# Substitutions in a helical minibinder against ribosomal protein bS6

The site on small ribosomal subunit protein bS6 from Anaeromyxobacter posed a problem of mixed chemistry. Nonpolar side chains lay among charged and polar ones on the face of a β-sheet, with loops and a glutamate-rich tail nearby. Covering such a surface strips water from both kinds of group, which is favorable for the nonpolar ones but costly for polar ones left without a partner. All structures and outcomes described here were computed predictions, not experimental measurements.

Target sequence: MAETKQLVREYETIYLLKAETPDEQVDEIKERLRGVVSRQGGKVIRFTNQGKRKTAFPVAKNAKALYMHCLYIGKPGLVTELERNLKMIDVVTKFQSVKLADGVDFEARQVEADVKIQAVDDEQKPREERAEGVEEPFEAEAPEGQEE

Starting binder, 83 residues forming two helices joined by a loop: SDEEEDARDRREWRRLRREAQEKRLKLFDLLNALPPPGEPMGEEARRIAAEAERVLEEYRSSRVRLIRLIRRVRRAHRRRRAQ

This is the structural model for those sequences.
């Protein structure tokens, strides 16, 4: 009996939470969204918490928010359902979804650990590579140090 | 050589990843600056929305380029193992 690959799409949904959102509620929202993805036959790859940020642009004065994003795979209808859930959550102020790829092998796409990005104020290493939500196709490296 | 090719691909991967992250953070900032849904948009808010749309497409493009690079690197490594 031949096995058939399940080919799906890869998406990212970024969402903003009110800056005052308690950590417990941030985690509750993550689990709610993970449940939505799972019930629709998809798979969350990773959540990333970008942290509380003051805008660096003069576009809007000093608004703070928690910047979150969710990387996931599934069928196209999944995005609509995820966004419907985000609309119902009072502390979610904005969201935006992006299709990243077609033809993703559902079983082969590995789940990754959730990430919280360290503050960048005085950090010399602004972020971990997996924090960016991008697969690394190279063999694991010994610490090579720094890329300018 | 294979080693030189990998080094070049790693540099390109890191550059594209950095670009994508920059665009994503800019998109967050622009979305945060927009008024709540349903509120009338003045000229400044319309300008912000137009910039957000532009940055969204740039972000999407950078991620697509990353995915293409990743797939290309994986194919090359598979070919080397098959030899």

Each variant was made from the best design so far, called the reference, and compared with it. Target residues are marked as such, and all others belong to the binder.

1. L27→T, in the first helix, amounted to a large downgrade in predicted binding. Leucine had rested against target I14 on the sheet, whereas the shorter, more polar threonine found no lasting partner. The binder shifted, and L31 also lost target I14, suggesting that L27 helped seat the surrounding helix. The starting design remained the reference.

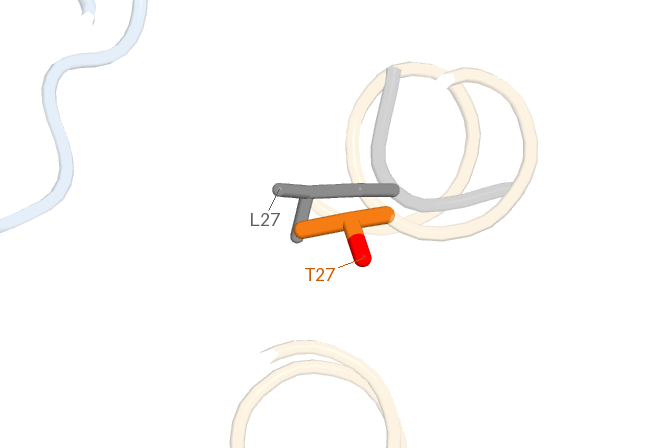
L27→T, with the old side chain in gray and the new in orange; target residues, blue in the close-ups, were too distant to be drawn here. In every panel, a dashed line is a polar contact in that particular model; some don't hold up in repeat predictions, and the text doesn't count them.

2. When L27→E was introduced, predicted binding declined sharply. The binder took a different pose, with the glutamate hydrogen-bonded to target Q96 and no longer packed against target I14. Both polar replacements had thus fared badly, which pointed to a need for nonpolar bulk at this position. Leucine was retained.

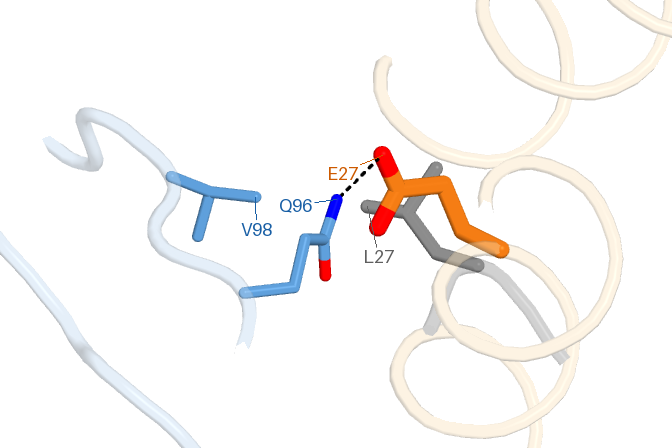
L27→E, shown with target Q96 and V98.

3. The computed effect of R14→I + R24→E + Y59→N + R71→K on binding was strongly negative, and the variant could not be placed reliably. R24 in the first helix had lain against target I14 and H69. Y59 in the second had hydrogen-bonded to target E12 and packed against target V98. Since R14 and R71 had made little or no contact, the charge reversal at 24 and the lost ring at 59 were the likelier causes, though neither was isolated. The set was dropped.

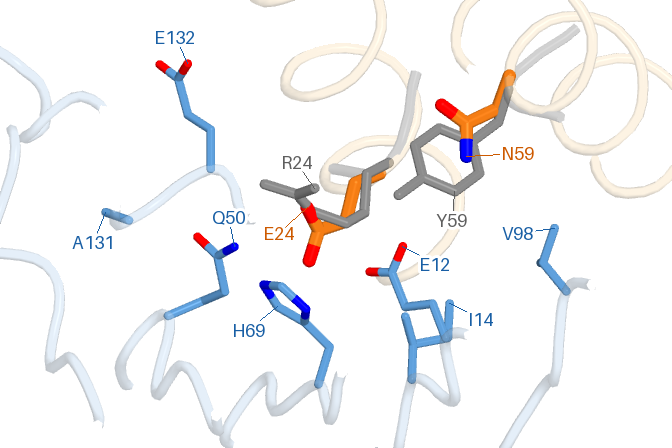
R24→E and Y59→N, with target E12, I14, H69 and V98.

4. In the R60→D variant, the modelled interaction with the target was greatly weakened. Arginine had reached from the second helix to target V98, and with aspartate no dependable pose emerged. Arginine's long stem can cover a nonpolar neighbor, so lost reach may have mattered alongside the reversed charge. R60 stayed.

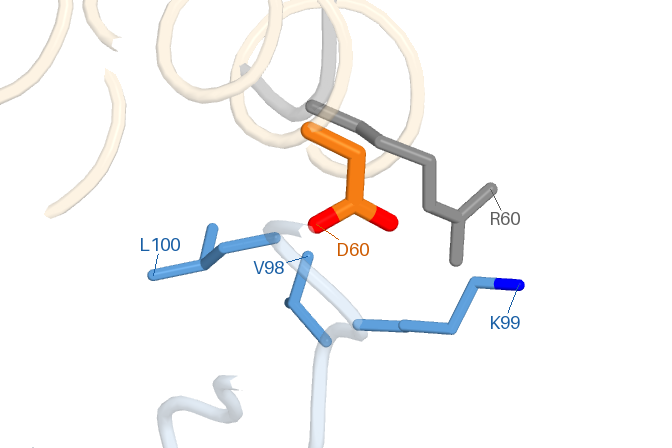
R60→D beside target V98, K99 and L100.

5. Next came P36→Y, in the connecting loop, and the result was predicted to bind more loosely than the reference. Proline had only grazed target K94, while tyrosine packed against target T93 and K94 and hydrogen-bonded to their backbone. However, the pose shifted, and packing was lost between R24 and target I14 and between W13 and target E135. The local gain apparently came at the expense of the wider fit, and it was not kept.

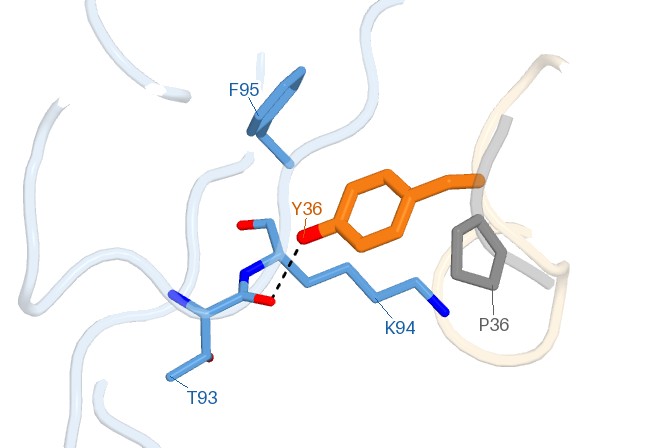
P36→Y beside target T93, K94 and F95.

6. With F28→M, the binder was expected to bind more tightly. From the first helix, methionine touched the same sheet residues as phenylalanine had: target I14, L16, Y67 and M68. Elsewhere, Q21 gained a hydrogen bond to the backbone of target E129. A flexible, unbranched side chain may have fitted this nonpolar patch better than a rigid ring, although the unchanged partners left the reason uncertain. This variant became the reference.

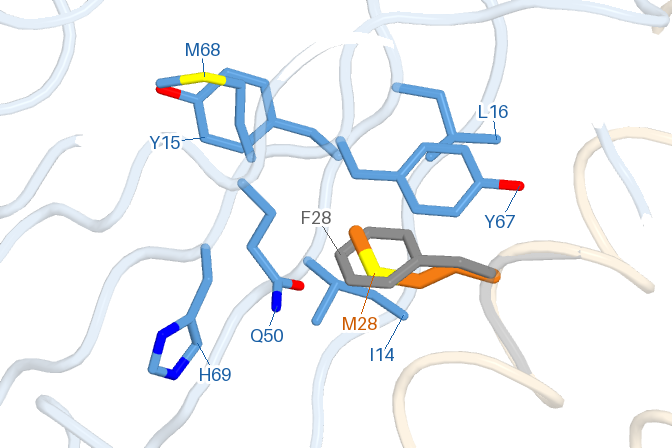
F28→M among target I14, L16, Y67 and M68.

7. Q21→A, in the first helix, could be thought of as roughly neutral for predicted binding. Glutamine's bond to the backbone of target E129 and its packing against target A131 gave way to a faint contact with target E128. Meanwhile, N32 gained packing against target T55 and a hydrogen bond to target Y67. The glutamine contacts seemed dispensable or readily offset, and the reference was unchanged.

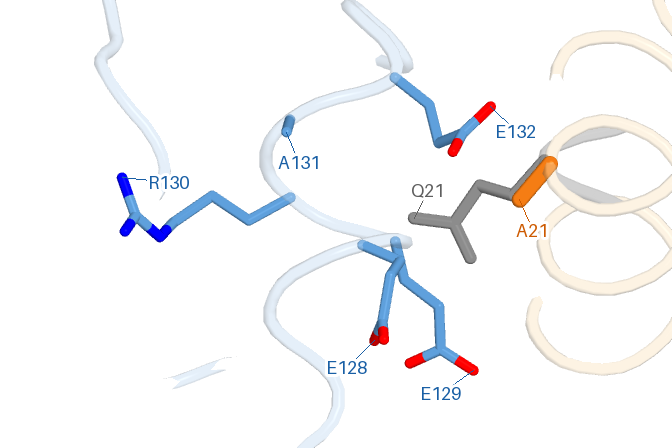
Q21→A with target residues E128 through E132.

8. When R24→I + L34→V + P35→K + E44→Q entered the reference, predicted binding fell steeply. Isoleucine preserved the packing against target I14 and H69 but could not replace the salt bridge that R24 made to target E12 in this reference. In the loop, position 34 lost its backbone hydrogen bond to target K94, while positions 35 and 44 gave up only marginal contacts. L27 also came away from target I14. The lost polar links were plausible causes, but blame could not be apportioned, and the set was discarded.

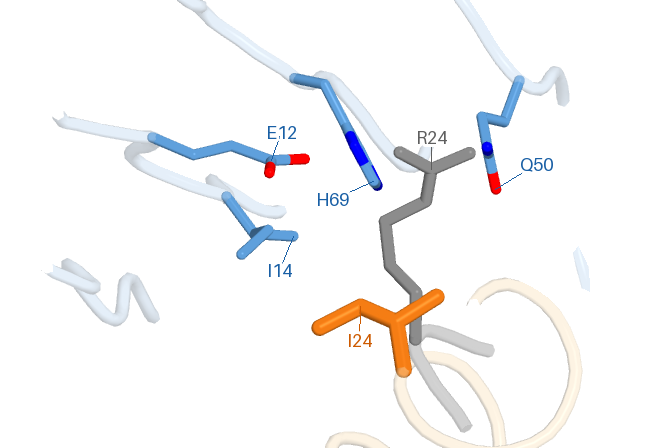
R24→I with target E12, I14, Q50 and H69.

9. The predicted effect of D29→L + L31→Q + V64→L + I70→K was heavily negative, leaving no well-defined complex. D29 had formed a salt bridge with target R53 and a hydrogen bond with target Y67, neither of which a leucine side chain could supply. Glutamine put a polar group where L31 had covered target I14 and K94. In the second helix, I70 had packed against the target's tail and V64 had skimmed target L100. Exchanging polar and nonpolar character at 29 and 31 probably contributed. None of the four was retained.

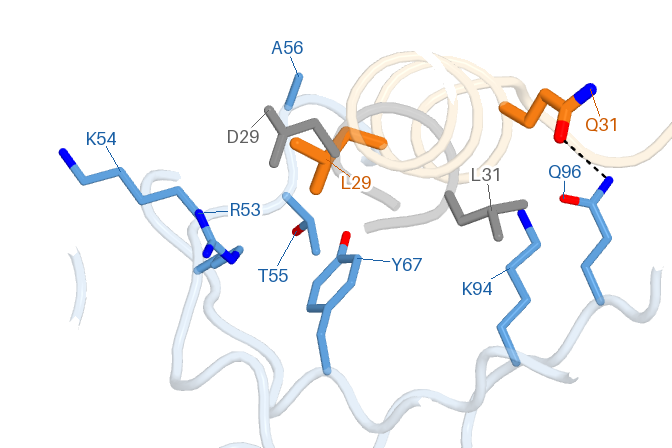
D29→L and L31→Q, with target R53, T55, Y67 and K94.

10. In the W13→K + Q21→A + K26→D + H77→K variant, the modelled interaction was strengthened. Tryptophan had lain along target V134 through F138, yet the lysine replacing it held no stable contact. In a shifted pose, A21 packed against target V134 and E135, and the previously unengaged position 26 formed a salt bridge with target R127. Position 77 stayed peripheral. R17 gained a hydrogen bond to the backbone of target E136, R24 a salt bridge to that same residue, and L25 packing against target R130. The tail seemed to have found a better arrangement farther along the first helix. Q21→A alone had been about neutral, and no single substitution could be credited. All four joined M28 in the new reference.

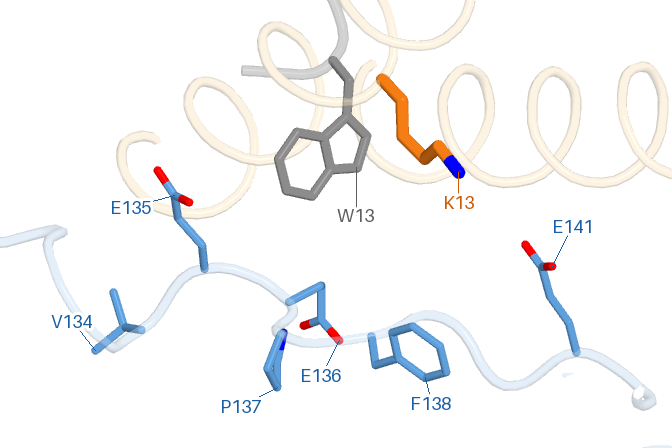
W13→K with target V134 through F138 and E141.

11. The next combination was R24→K + P35→N + Y59→F + R71→K, and it gave a far looser predicted binder with no reliable pose. These changes were mostly conservative, but they removed specific bonding groups. R24 had bridged target E12 and E136 while hydrogen-bonding to target Q50 and H69, a network that lysine's single amine would probably struggle to sustain. Phenylalanine lacked the hydroxyl that Y59 had offered target E12. R71 had bonded to the backbone of target D102 and G103, whereas P35 had made little contact. The individual costs were unresolved, and the reference stood.

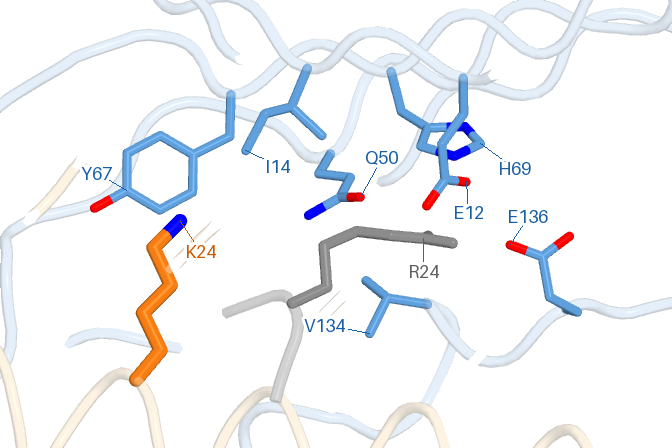
R24→K among target E12, Q50, H69 and E136.

12. With I48→V, in the second helix, the binder was expected to bind about as tightly as before. Isoleucine had packed against target F57, and valine met target V59 in the same loop. Elsewhere, E22 and N32 gained packing while R24 lost its contact with target I14. The position appeared to tolerate a slightly smaller nonpolar side chain, but I48 was kept.

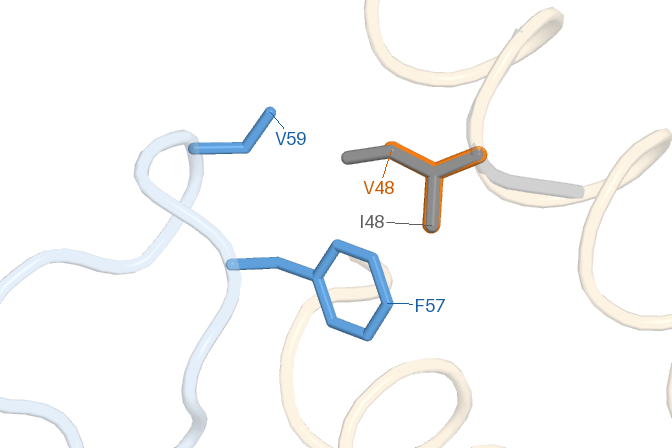
I48→V beside target F57 and V59.

13. Taken together, R17→Q + A21→S + M28→F + A33→L were a major downgrade to predicted binding, and no pose could be trusted. All four lay in the first helix. R17 and A21 had held the target's tail, M28 had covered the sheet, and A33 had sat against target F57. Restoring phenylalanine reversed an earlier gain, but that residue had been compatible with a defined pose in the starting design. Altered tail contacts or crowding at 33 therefore probably contributed too. The set was rejected.

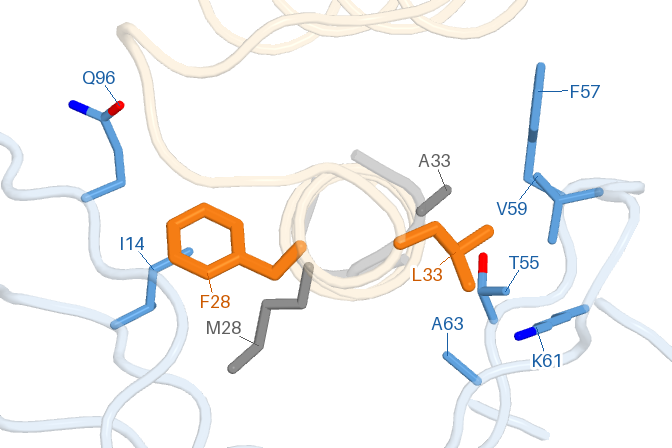
M28→F and A33→L, with target I14, T55, F57 and V59.

14. When P37→N was introduced, predicted binding held roughly steady. This loop position only brushed target T93 as proline, and target T93 and K94 as asparagine. It apparently lay too near the rim of the interface for the exchange to matter, and the reference kept proline.

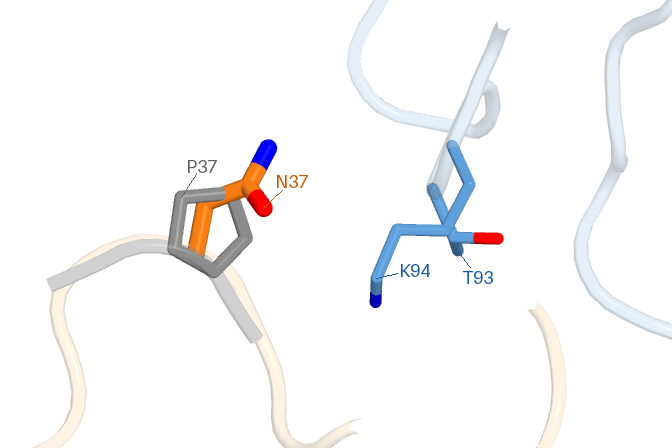
P37→N beside target T93 and K94.

15. The effect of M28→K + D29→K + A33→F + R63→L on computed binding was severely negative, with no credible placement of the binder. Lysine at 28 brought charge to a position that had faced the nonpolar patch around target I14 and L16. Lysine at 29 reversed a charge that had paired with target R130. Position 33 became much bulkier beside target F57, and leucine at 63 could not keep the salt bridge to target E12. Any of these could have been damaging, and none was carried forward.

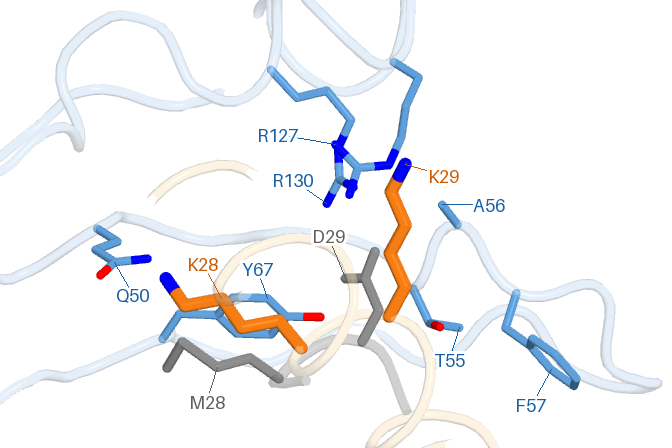
M28→K and D29→K, with target T55, Y67, R127 and R130.

16. In the A33→S + R63→Y + I67→V + R74→D variant, the predicted interaction was weakened. Serine exchanged packing against target F57 for a hydrogen bond to target T55. In the second helix, tyrosine kept contact with target L100 but gave up the salt bridge to target E12, and valine met target P137 and F138. Aspartate at 74 sat near the like-charged target E139, while R17 and R24 lost their bonds to target E136. Poorer charge pairing may have outweighed the new packing, and the variant was set aside.

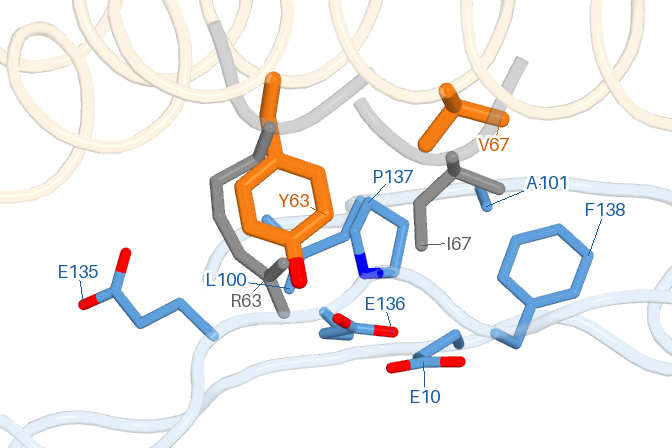
R63→Y and I67→V, with target L100, E136, P137 and F138.

17. Evaluating E22→L + L25→V + R60→L + R78→K yielded a binder predicted to be much looser than the reference. L25 had spanned sheet and tail, touching target R53, Y67, R130, A131 and V134, whereas valine reached only target V134. L22 packed against target R127 and A131, and position 78 lost only glancing contacts. L60 still met target V98, although Y59 no longer did. Shortening residue 25 was a plausible cause, but the loss of charge at 60, also removed in variant 4, could not be excluded. The reference was retained.

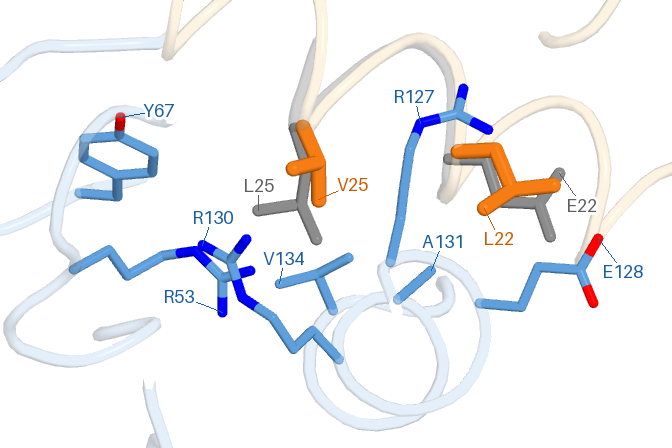
L25→V and E22→L, with target R53, Y67, R127, A131 and V134.

18. With D26→E + L31→T + Y59→E + I67→Y, the binder was expected to bind far less tightly, and its position was uncertain. Threonine offered less nonpolar surface where L31 had covered target I14, and glutamate at 59 replaced a partner of target E12 with a potentially repelling charge. These seemed likelier causes than lengthening the acid paired with target R127 or enlarging a residue that had scarcely reached target A101. None was tested alone, and all were dropped.

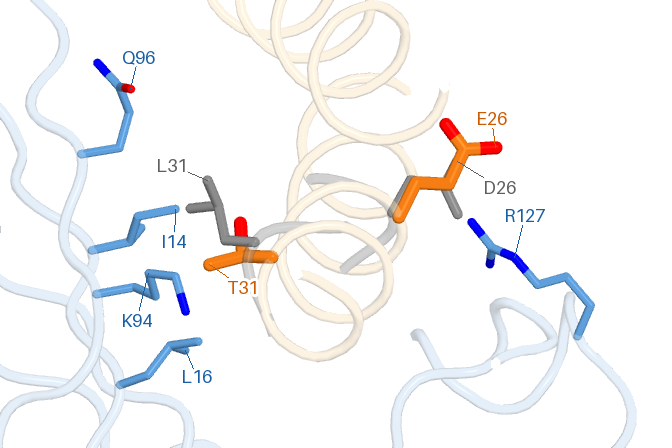
L31→T and D26→E, with target I14, L16, K94 and R127.

19. L25→D + N32→Y + P35→D + R81→H represented a large downgrade in modelled binding. Aspartate at 25 kept only traces of leucine's broad packing. N32 had touched target L16 and Y67 and bonded to the backbone of target A63, whereas tyrosine lay against target F57 and K94. D35 gained a salt bridge to target K94, and position 81 lost a faint contact. The pose shifted, with R17, A21 and R24 each losing an interaction. As in variant 5, a new loop contact apparently failed to offset disruption along the first helix, and the variant was not adopted.

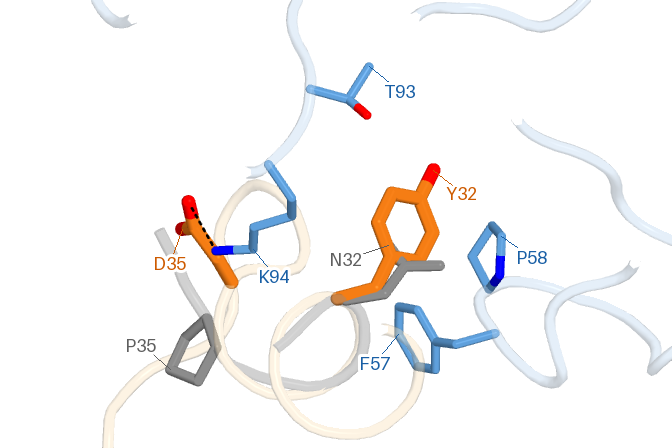
N32→Y and P35→D, with target F57, P58, T93 and K94.

The best design overall was variant 10, which carried W13→K + Q21→A + K26→D + F28→M + H77→K relative to the start. It was predicted to bind far better than the starting design, and its interface was modelled with confidence.

Final sequence: SDEEEDARDRREKRRLRREAAEKRLDLMDLLNALPPPGEPMGEEARRIAAEAERVLEEYRSSRVRLIRLIRRVRRAKRRRRAQ

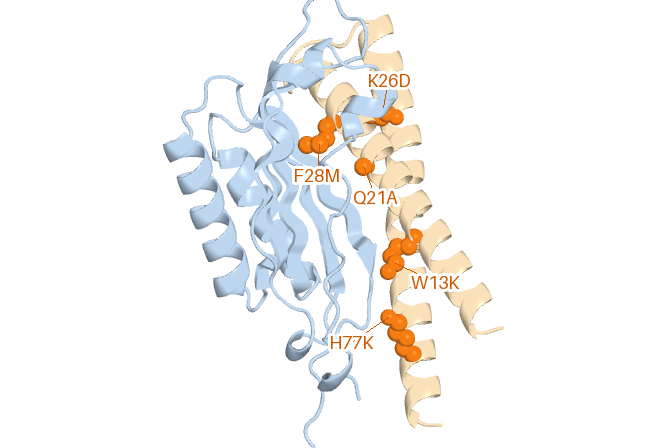
The final complex, with the target in pale blue, the binder in pale orange and the side chains that differ from the start as orange spheres.

The predictions favored a nonpolar core on the first helix, with L27, M28 and L31 covering the sheet around target I14 and L25 spanning sheet and tail. Single substitutions gave the clearest evidence: leucine over threonine or glutamate at 27, methionine over phenylalanine at 28 and, in the second helix, arginine over aspartate at 60 beside target V98.

Around that core, they favored matched polar groups, although this evidence came from combined substitutions. R24, Y59 and R63 converged on target E12, acids at 26 and 29 paired with target R127 and R130, and N32 bonded to the backbone of target A63. Small alanines fitted at 21 against the target's tail and at 33 against target F57, and a tryptophan at 13 was not required.

Valine at 48 and asparagine at 37 were tolerated without clear benefit. The predictions argued against shortening or charging the core, removing the partners of target E12, placing acids beside the target's glutamates, and adding loop contacts that displaced the first helix from its existing partners.